Nanobody designs against a DUF222 domain-containing protein

The target was a DUF222 domain-containing protein from an Actinomycetes bacterium: MRFASSRSSRSRLVDLVAALDEDDAPAAATWRLVSEAAAKLGLPRPSYPHVRRLVIAERHRRRLRRARNEILEEAASTLAAGRVPGFDYTLGRLLDAEAALAAEEAGVSETQGALRG

The starting nanobody, numbered sequentially along its chain, was: QVQLVESGGGLVQAGGSLRLSCAASGSILKRKLIGWYRQAPGKQRELVAAIYGEVSTSYADSVKGRFTLSRDNAKNTVYLQMNSLKPEDTAVYYCNVWETEDYWGQGTQVTVSS

In silico complex, binder last:
């Protein structure tokens, strides 16, 4: 039963949400787009609660990536101005951001090592 | 408005290979469902392969293991590598991009002779 593989269908739904979700749209709008894409691909129609959970996770990953990128941009701007960033502070913030991203990608949404934010 | 330019179609012997390309205007390939459809004479247009997100792909059962879809985001181009071609693969192949509406290329003819 190739089509009904729940693992395959779930992985593709995560990627559909990542591809179709917009930060400023309601999760219901993403659910409608993902449902239409799933039908086109021959995948089962996803439930709204499932898609909403994936939207929340996707937007959290986006926030973490933005936070990491802001740290990198700050460091690059400081260097371009001929200054040295606070090295151990900047490195610590980057390491925390990368650890949070790694935990999120492993499917573990832990709050214990909360990003300095 | 999206422009899609297909290339790579042609005539090939059974068992041979072709690589189709679809170049898109702008950077819309990052966030859309992108795919290839085909239409043989007297048949409905059918989905052959689709790509979405970074690496997720879906294939029609009739082409699994023979066709490979890939993308080059820097060039805004999607490729369909078609191996072990059969006469049944003869069709016009269309590139498609979808988010809320469909955008189609003009189509490229693929003909597989016995």
């Amino acid at each position: 039963m190739r089509f009904a593989s729940s693992r395959s269908s779930r992985s593709r739904l995560v990627d559909l949400v990542a591809a179709l979700d917009e930060d400023d749209a309601p999760a219901a709008a993403t659910w409608r787009l993902v449902s239409e894409a799933a039908a086109k691909l021959g995948l089962p129609r996803p439930s709204y609660p499932h898609v909403r959970r994936l939207v929340i996770a996707e937007r959290h990953r986006r926030r973490l990536r933005r936070a990491r990128n802001e740290i990198l941009e700050e460091a690059a701007s400081t260097l371009a101005a001929g200054r040295v960033p606070g090295f151990d502070y900047t490195l610590g913030r980057l390491l925390d951001a990368e650890a949070a991203l790694a935990a999120e990608e492993a499917g573990v949404s832990e709050t214990q090592g909360a990003l300095r934010g | 408005q999206v422009q899609l330019v297909e290339s790579g179609g042609g005539l090939v012997q059974a068992g041979g290979s072709l690589r189709l390309s679809c170049a898109a205007s702008g950077s819309i390939l990052k966030r859309k469902l992108i795919g290839w459809y085909r239409q043989a004479p007297g048949k409905q247009r059918e989905l052959v392969a689709a790509i979405y997100g970074e690496v997720s792909t879906s294939y029609a059962d009739s082409v699994k293991g023979r066709f490979t879809l890939s993308r080059d985001n820097a060039k805004n181009t999607v490729y369909l590598q078609m191996n072990s071609l059969k006469p049944e693969d003869t069709a016009v192949y269309y590139c498609n991009v979808w988010e809320t509406e469909d955008y189609w290329g003009q189509g490229t003819q693929v003909t597989v002779s016995s």

All structures and binding outcomes described here were predicted by computation, and none was measured.

The first design made the swap Trp98Phe in CDR3 and was predicted to be a better binder than the starting nanobody. The tryptophan had rested against target Leu20, Leu33, Glu36, Ala37 and Lys40, and phenylalanine kept all but Lys40. The smaller ring may have fitted this partly hydrophobic patch more comfortably, although the contacts showed no obvious gain. This design became the incumbent.

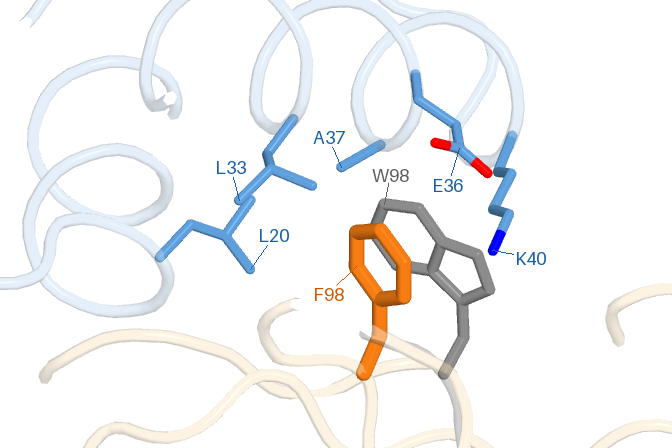
Trp98Phe, with the old side chain in gray, the new one in orange, and target Leu20, Leu33, Glu36, Ala37 and Lys40 in blue. Only one of the repeated predictions is pictured each time, with dashes for its possible hydrogen bonds; a bond that most other predictions lack is treated as absent in the text.

Tyr52Asp and Tyr59Phe, both in CDR2, made the nanobody stick far less tightly in the prediction. No reliable pose emerged. Binder Tyr59 had made no lasting contact, whereas Tyr52 had lain against target Arg12, Asp15, Leu16 and Leu41. Replacing that ring with a short acid beside target Asp15 was the likelier cause.

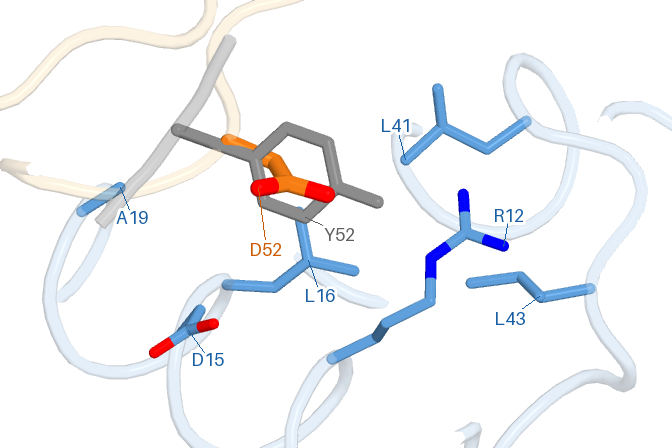
Tyr52Asp beside target Arg12, Asp15, Leu16 and Leu41.

Pairing Tyr59Phe with Phe98Leu was predicted to be detrimental relative to the incumbent. The nanobody shifted, and its Leu98 reached target Ala37 and Lys40 but missed Leu20, Leu33 and Glu36. New hydrogen bonds, including one between the backbones of binder Phe59 and target Ala4, apparently did not make up for the surface the ring had covered.

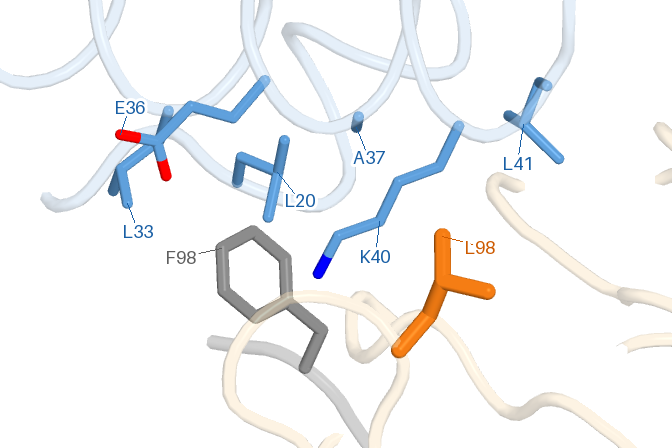
Phe98Leu near target Leu20, Leu33, Ala37 and Lys40.

With Arg31Ile and Lys32Val in CDR1 and Gly53His in CDR2, computed affinity diminished greatly. The complex was too uncertain to read. Binder Lys32 had formed a salt bridge with target Glu22, which valine cannot do, and histidine may have been too bulky where glycine had grazed target Asp15 and Ala19. The effects could not be separated.

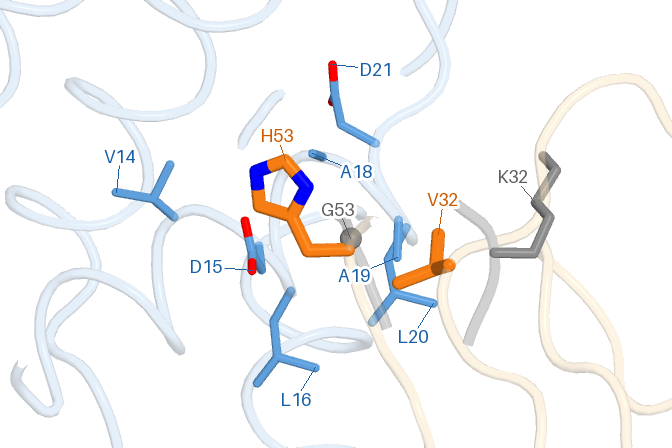
Lys32Val and Gly53His, laid onto the earlier pose, near target Asp15, Ala19 and Leu20.

On combining Tyr52Gly, Glu54Pro and Ser58Thr in CDR2, predicted binding suffered badly, and the nanobody found no dependable placement. Its Glu54 had lacked a steady partner, and Ser58 had only brushed target Arg12 and Leu41. Suspicion therefore fell on removal of the Tyr52 ring, though proline might also have distorted the loop.

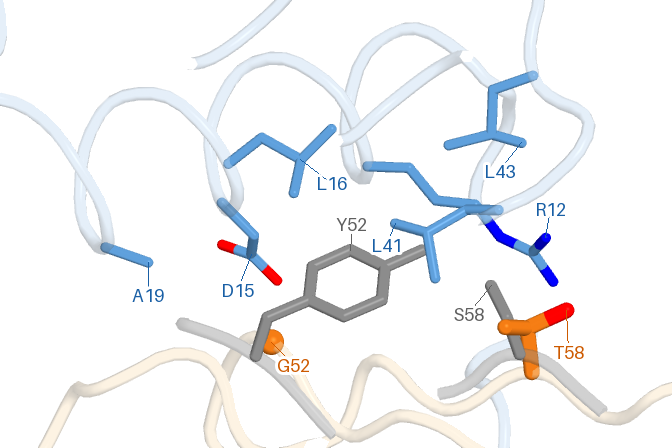
Tyr52Gly and Ser58Thr, laid onto the earlier pose, with target Arg12, Asp15, Leu16 and Leu41.

Lys32Leu, Phe98Asn and Glu99Asp together were expected to weaken the complex severely. With no trustworthy pose, only the old contacts offered clues. The swaps removed the charge that had paired with target Glu22 and put a small polar amide where a ring had covered target Leu20 and Leu33. Either could have been costly.

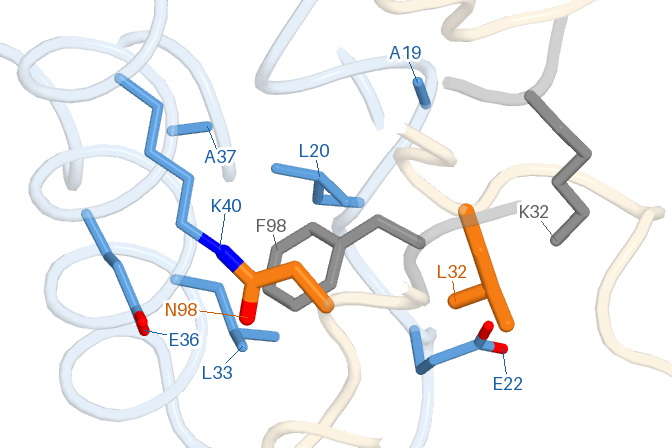
Phe98Asn and Lys32Leu with target Leu20, Glu22, Leu33 and Ala37.

The design carrying Arg31Lys, Ser58Arg and Glu99Asp was modelled as a much worse binder than the incumbent. Binder positions 31 and 99 kept their glancing contacts. The new Arg58 leaned on target Leu41 but brought its positive charge close to target Arg12, making repulsion a plausible explanation.

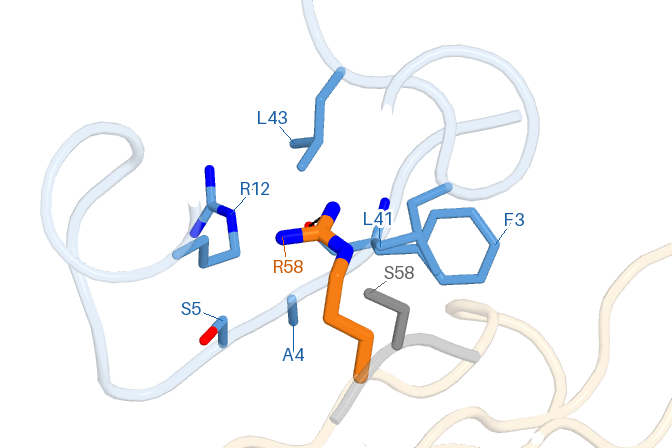
Ser58Arg beside target Arg12, Leu41 and Leu43.

Put simply, Glu54His with Glu99Met was predicted to make the nanobody hold on far less tightly. Binder His54 had no steady partner, while Met99 settled against target Leu20 and Leu33, a seemingly favorable hydrophobic match. The salt bridge from binder Asp102 to target Lys40 disappeared, but the contacts did not clearly explain so large a decline.

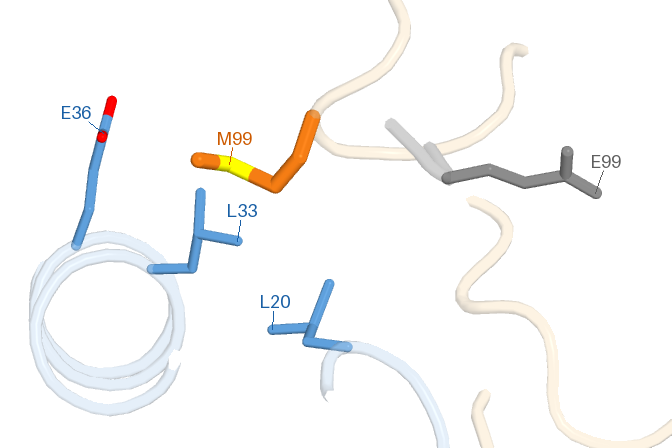
Glu99Met near target Leu20, Leu33 and Glu36, with the old binder laid onto the new pose.

The binder swaps Leu33Ile, Glu54Asp and Phe98Ala were computed to be highly detrimental to binding. No credible arrangement of the complex was found. Alanine could hardly fill the space phenylalanine had occupied, and the branching of isoleucine may also have disturbed the CDR1 contact with target Ala37.

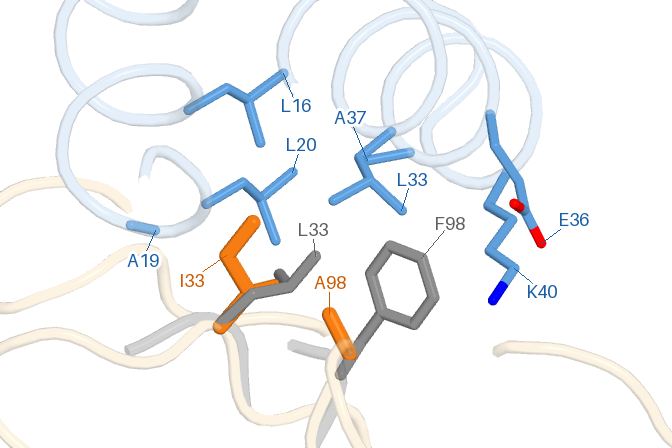
Phe98Ala and Leu33Ile, laid onto the earlier pose, among target Leu20, Leu33, Glu36 and Ala37.

For Leu33Ile, Tyr52Val and Ser56Asn, predicted affinity fell below that of the incumbent. In a shifted pose, binder Ile33 spread over the patch around target Ala37, and Phe98 lost target Leu20. Binder Val52 and Asn56 both met target Leu16, but neither held target Asp15, to which Ser56 had been hydrogen bonded. The added packing seemingly could not replace the original CDR2 grip.

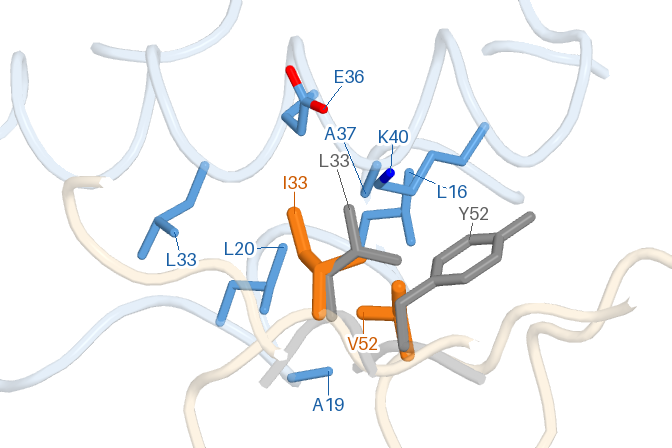
Tyr52Val and Leu33Ile near target Leu16, Leu20 and Ala37, with the old binder laid onto the new pose.

With Ser58Asn in CDR2 and Thr100Arg in CDR3, modelled binding improved. Where serine had made only light contact, the longer asparagine hydrogen bonded to target Arg12 and the backbone of target Leu41, a pairing that suits an amide able both to accept and to donate. The backbone of binder Glu54 and Val55 also bonded to target Asp15, although the Lys32 salt bridge was lost. Binder Arg100 merely skimmed target Glu22 and Leu33, so the gain may have arisen in CDR2, but neither swap was tested alone. Both joined Phe98 in the new incumbent.

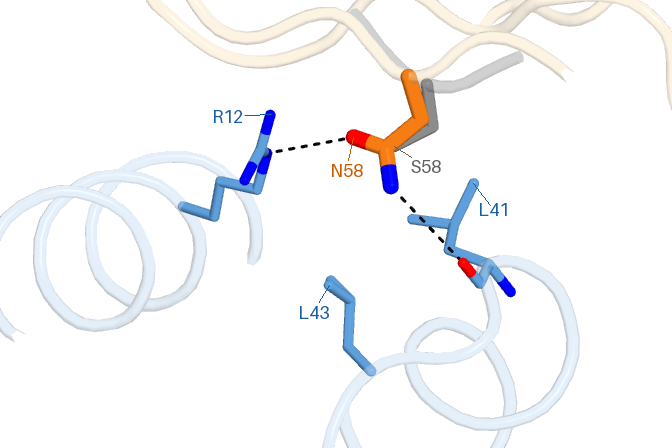
Ser58Asn beside target Arg12, Leu41 and Leu43.

Tyr52Gly, Gly53Lys and Phe98Trp were expected to weaken the complex greatly. The nanobody moved, leaving its Gly52 just within reach of target Leu41 and its Lys53 without a stable partner. Tryptophan covered its former patch and hydrogen bonded to target Glu36, which suggested that packing in CDR3 could not rescue a CDR2 stripped of its tyrosine at position 52.

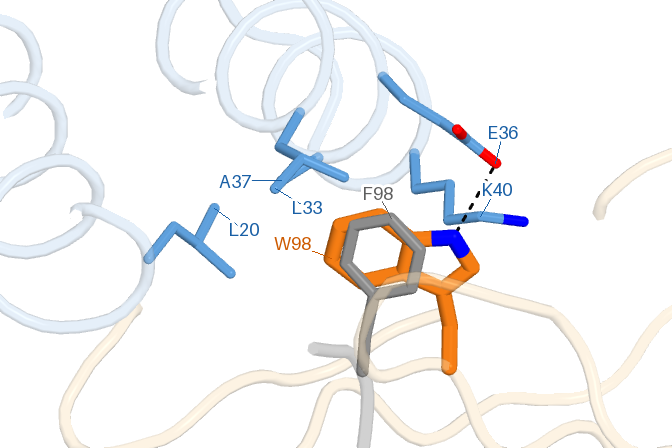
Phe98Trp among target Leu20, Leu33, Glu36, Ala37 and Lys40.

The design with Lys30Ser, Leu33Phe and Glu99Gly was predicted to be a better binder than the incumbent. Binder Leu33 had been touching target Leu41, and the larger phenylalanine spanned target Leu16, Ala37 and Leu41, plausibly filling a hydrophobic gap. Binder Ser30 remained unengaged and Gly99 marginal, though glycine may have relaxed CDR3. Binder Arg31 and Lys32 gained salt bridges to target Glu58 and Glu22 respectively, while Asp102 lost its bridge to target Lys40. No single swap could be credited, and all three were carried forward.

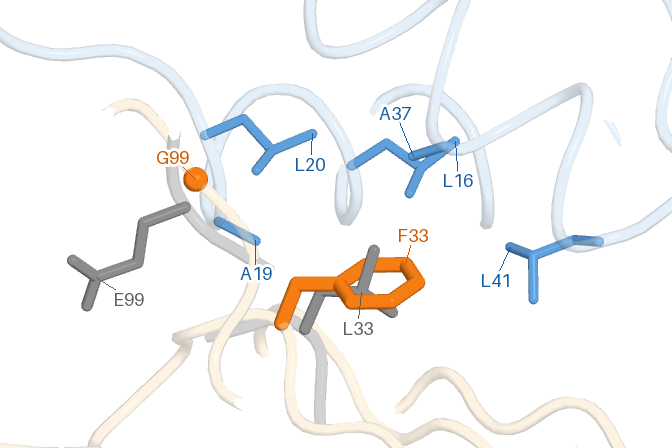
Leu33Phe and Glu99Gly with target Leu16, Leu20, Ala37 and Leu41.

Arg31Gln alone left the nanobody sticking about as before in the prediction. Arginine had paired with target Glu58 but also sat near target Arg62 and Arg65, whereas glutamine only grazed target Ala18, Ala19 and Glu58. Giving up attraction and repulsion together may have cancelled out. The incumbent kept Arg31.

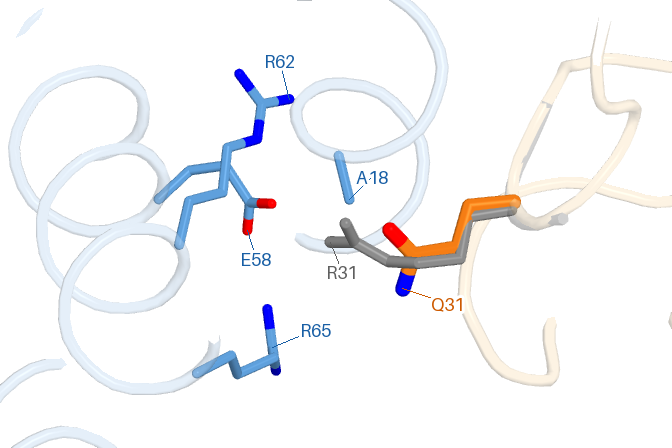
Arg31Gln near target Ala18, Glu58, Arg62 and Arg65.

Phe98Ser with Gly99Ser was predicted to be detrimental to binding. The broad packing of the ring shrank to a faint touch on target Leu20, and binder Ser99 added little. New hydrogen bonds from binder Tyr37 to target Lys40 and from binder Tyr52 to target Arg12 appeared insufficient to compensate.

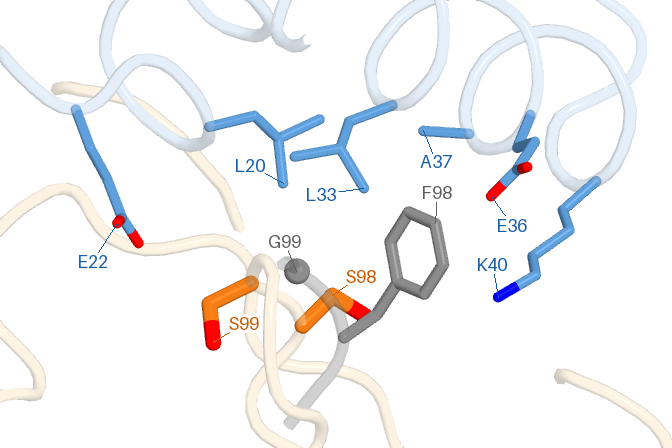
Phe98Ser and Gly99Ser with target Leu20, Glu22, Leu33 and Ala37.

With Arg31Leu, Gly99Tyr and Arg100Glu, computed affinity dropped sharply. Neither the leucine nor the tyrosine found a steady partner. In the incumbent, Arg100 had lain against target Glu22 and formed a salt bridge with target Asp24. Glutamate lost both contacts and was probably unwelcome beside that acidic loop. The backbone bonds from binder Glu54 and Val55 to target Asp15 vanished too.

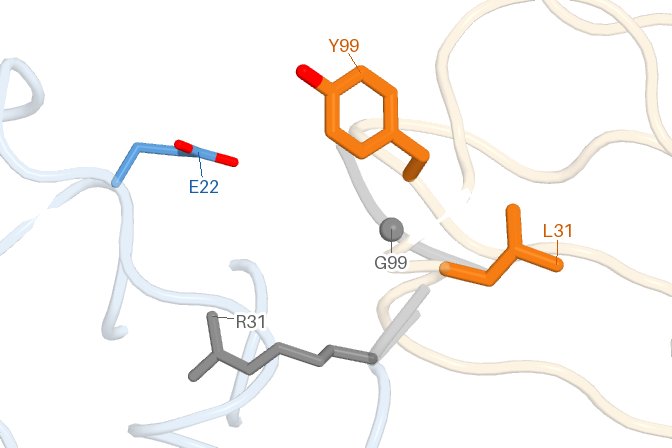
Arg31Leu and Gly99Tyr with target Glu22, the old binder laid onto the new pose.

The best design overall carried Lys30Ser, Leu33Phe, Ser58Asn, Trp98Phe, Glu99Gly and Thr100Arg. It had a confidently modelled interface and was predicted to bind far better than the starting nanobody.

Its sequence was: QVQLVESGGGLVQAGGSLRLSCAASGSILSRKFIGWYRQAPGKQRELVAAIYGEVSTNYADSVKGRFTLSRDNAKNTVYLQMNSLKPEDTAVYYCNVFGREDYWGQGTQVTVSS

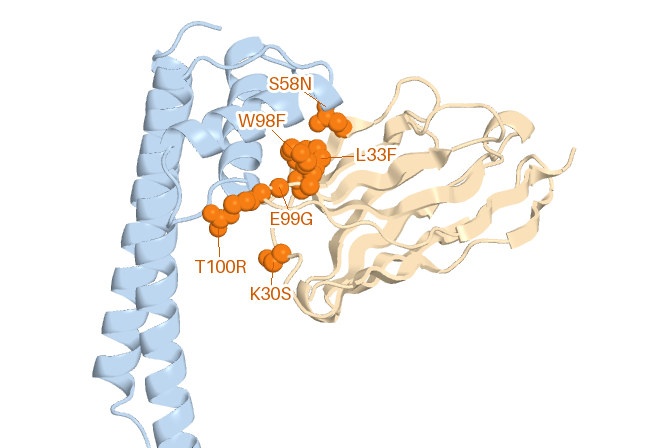
The whole final complex, with the target in pale blue, the binder in pale orange and the side chains that differ from the start as orange spheres.

Against this target, the predictions favored aromatic rings at binder positions 33, 52 and 98. Phe33 covered target Leu16, Ala37 and Leu41, Tyr52 lay among target Arg12, Asp15, Leu16 and Leu41, and Phe98 occupied the patch around target Leu20 and Leu33, where it outperformed tryptophan in a direct comparison. Around this core they favored neutral hydrogen bonding groups in CDR2, with Ser56 and the nearby backbone facing target Asp15 and Asn58 facing target Arg12. Positive side chains at binder positions 32 and 100 complemented target Glu22 and Asp24, while position 31 accepted arginine or glutamine.

The predictions disfavored designs that lost the ring at binder position 52 or 98, placed a positive charge at 58 or an acid at 100, enlarged Gly53, or put methionine or tyrosine at 99, where the best design had glycine. Those warnings all came from combined swaps, so they were firmest for positions 52 and 98, where the same pattern recurred with many different replacements.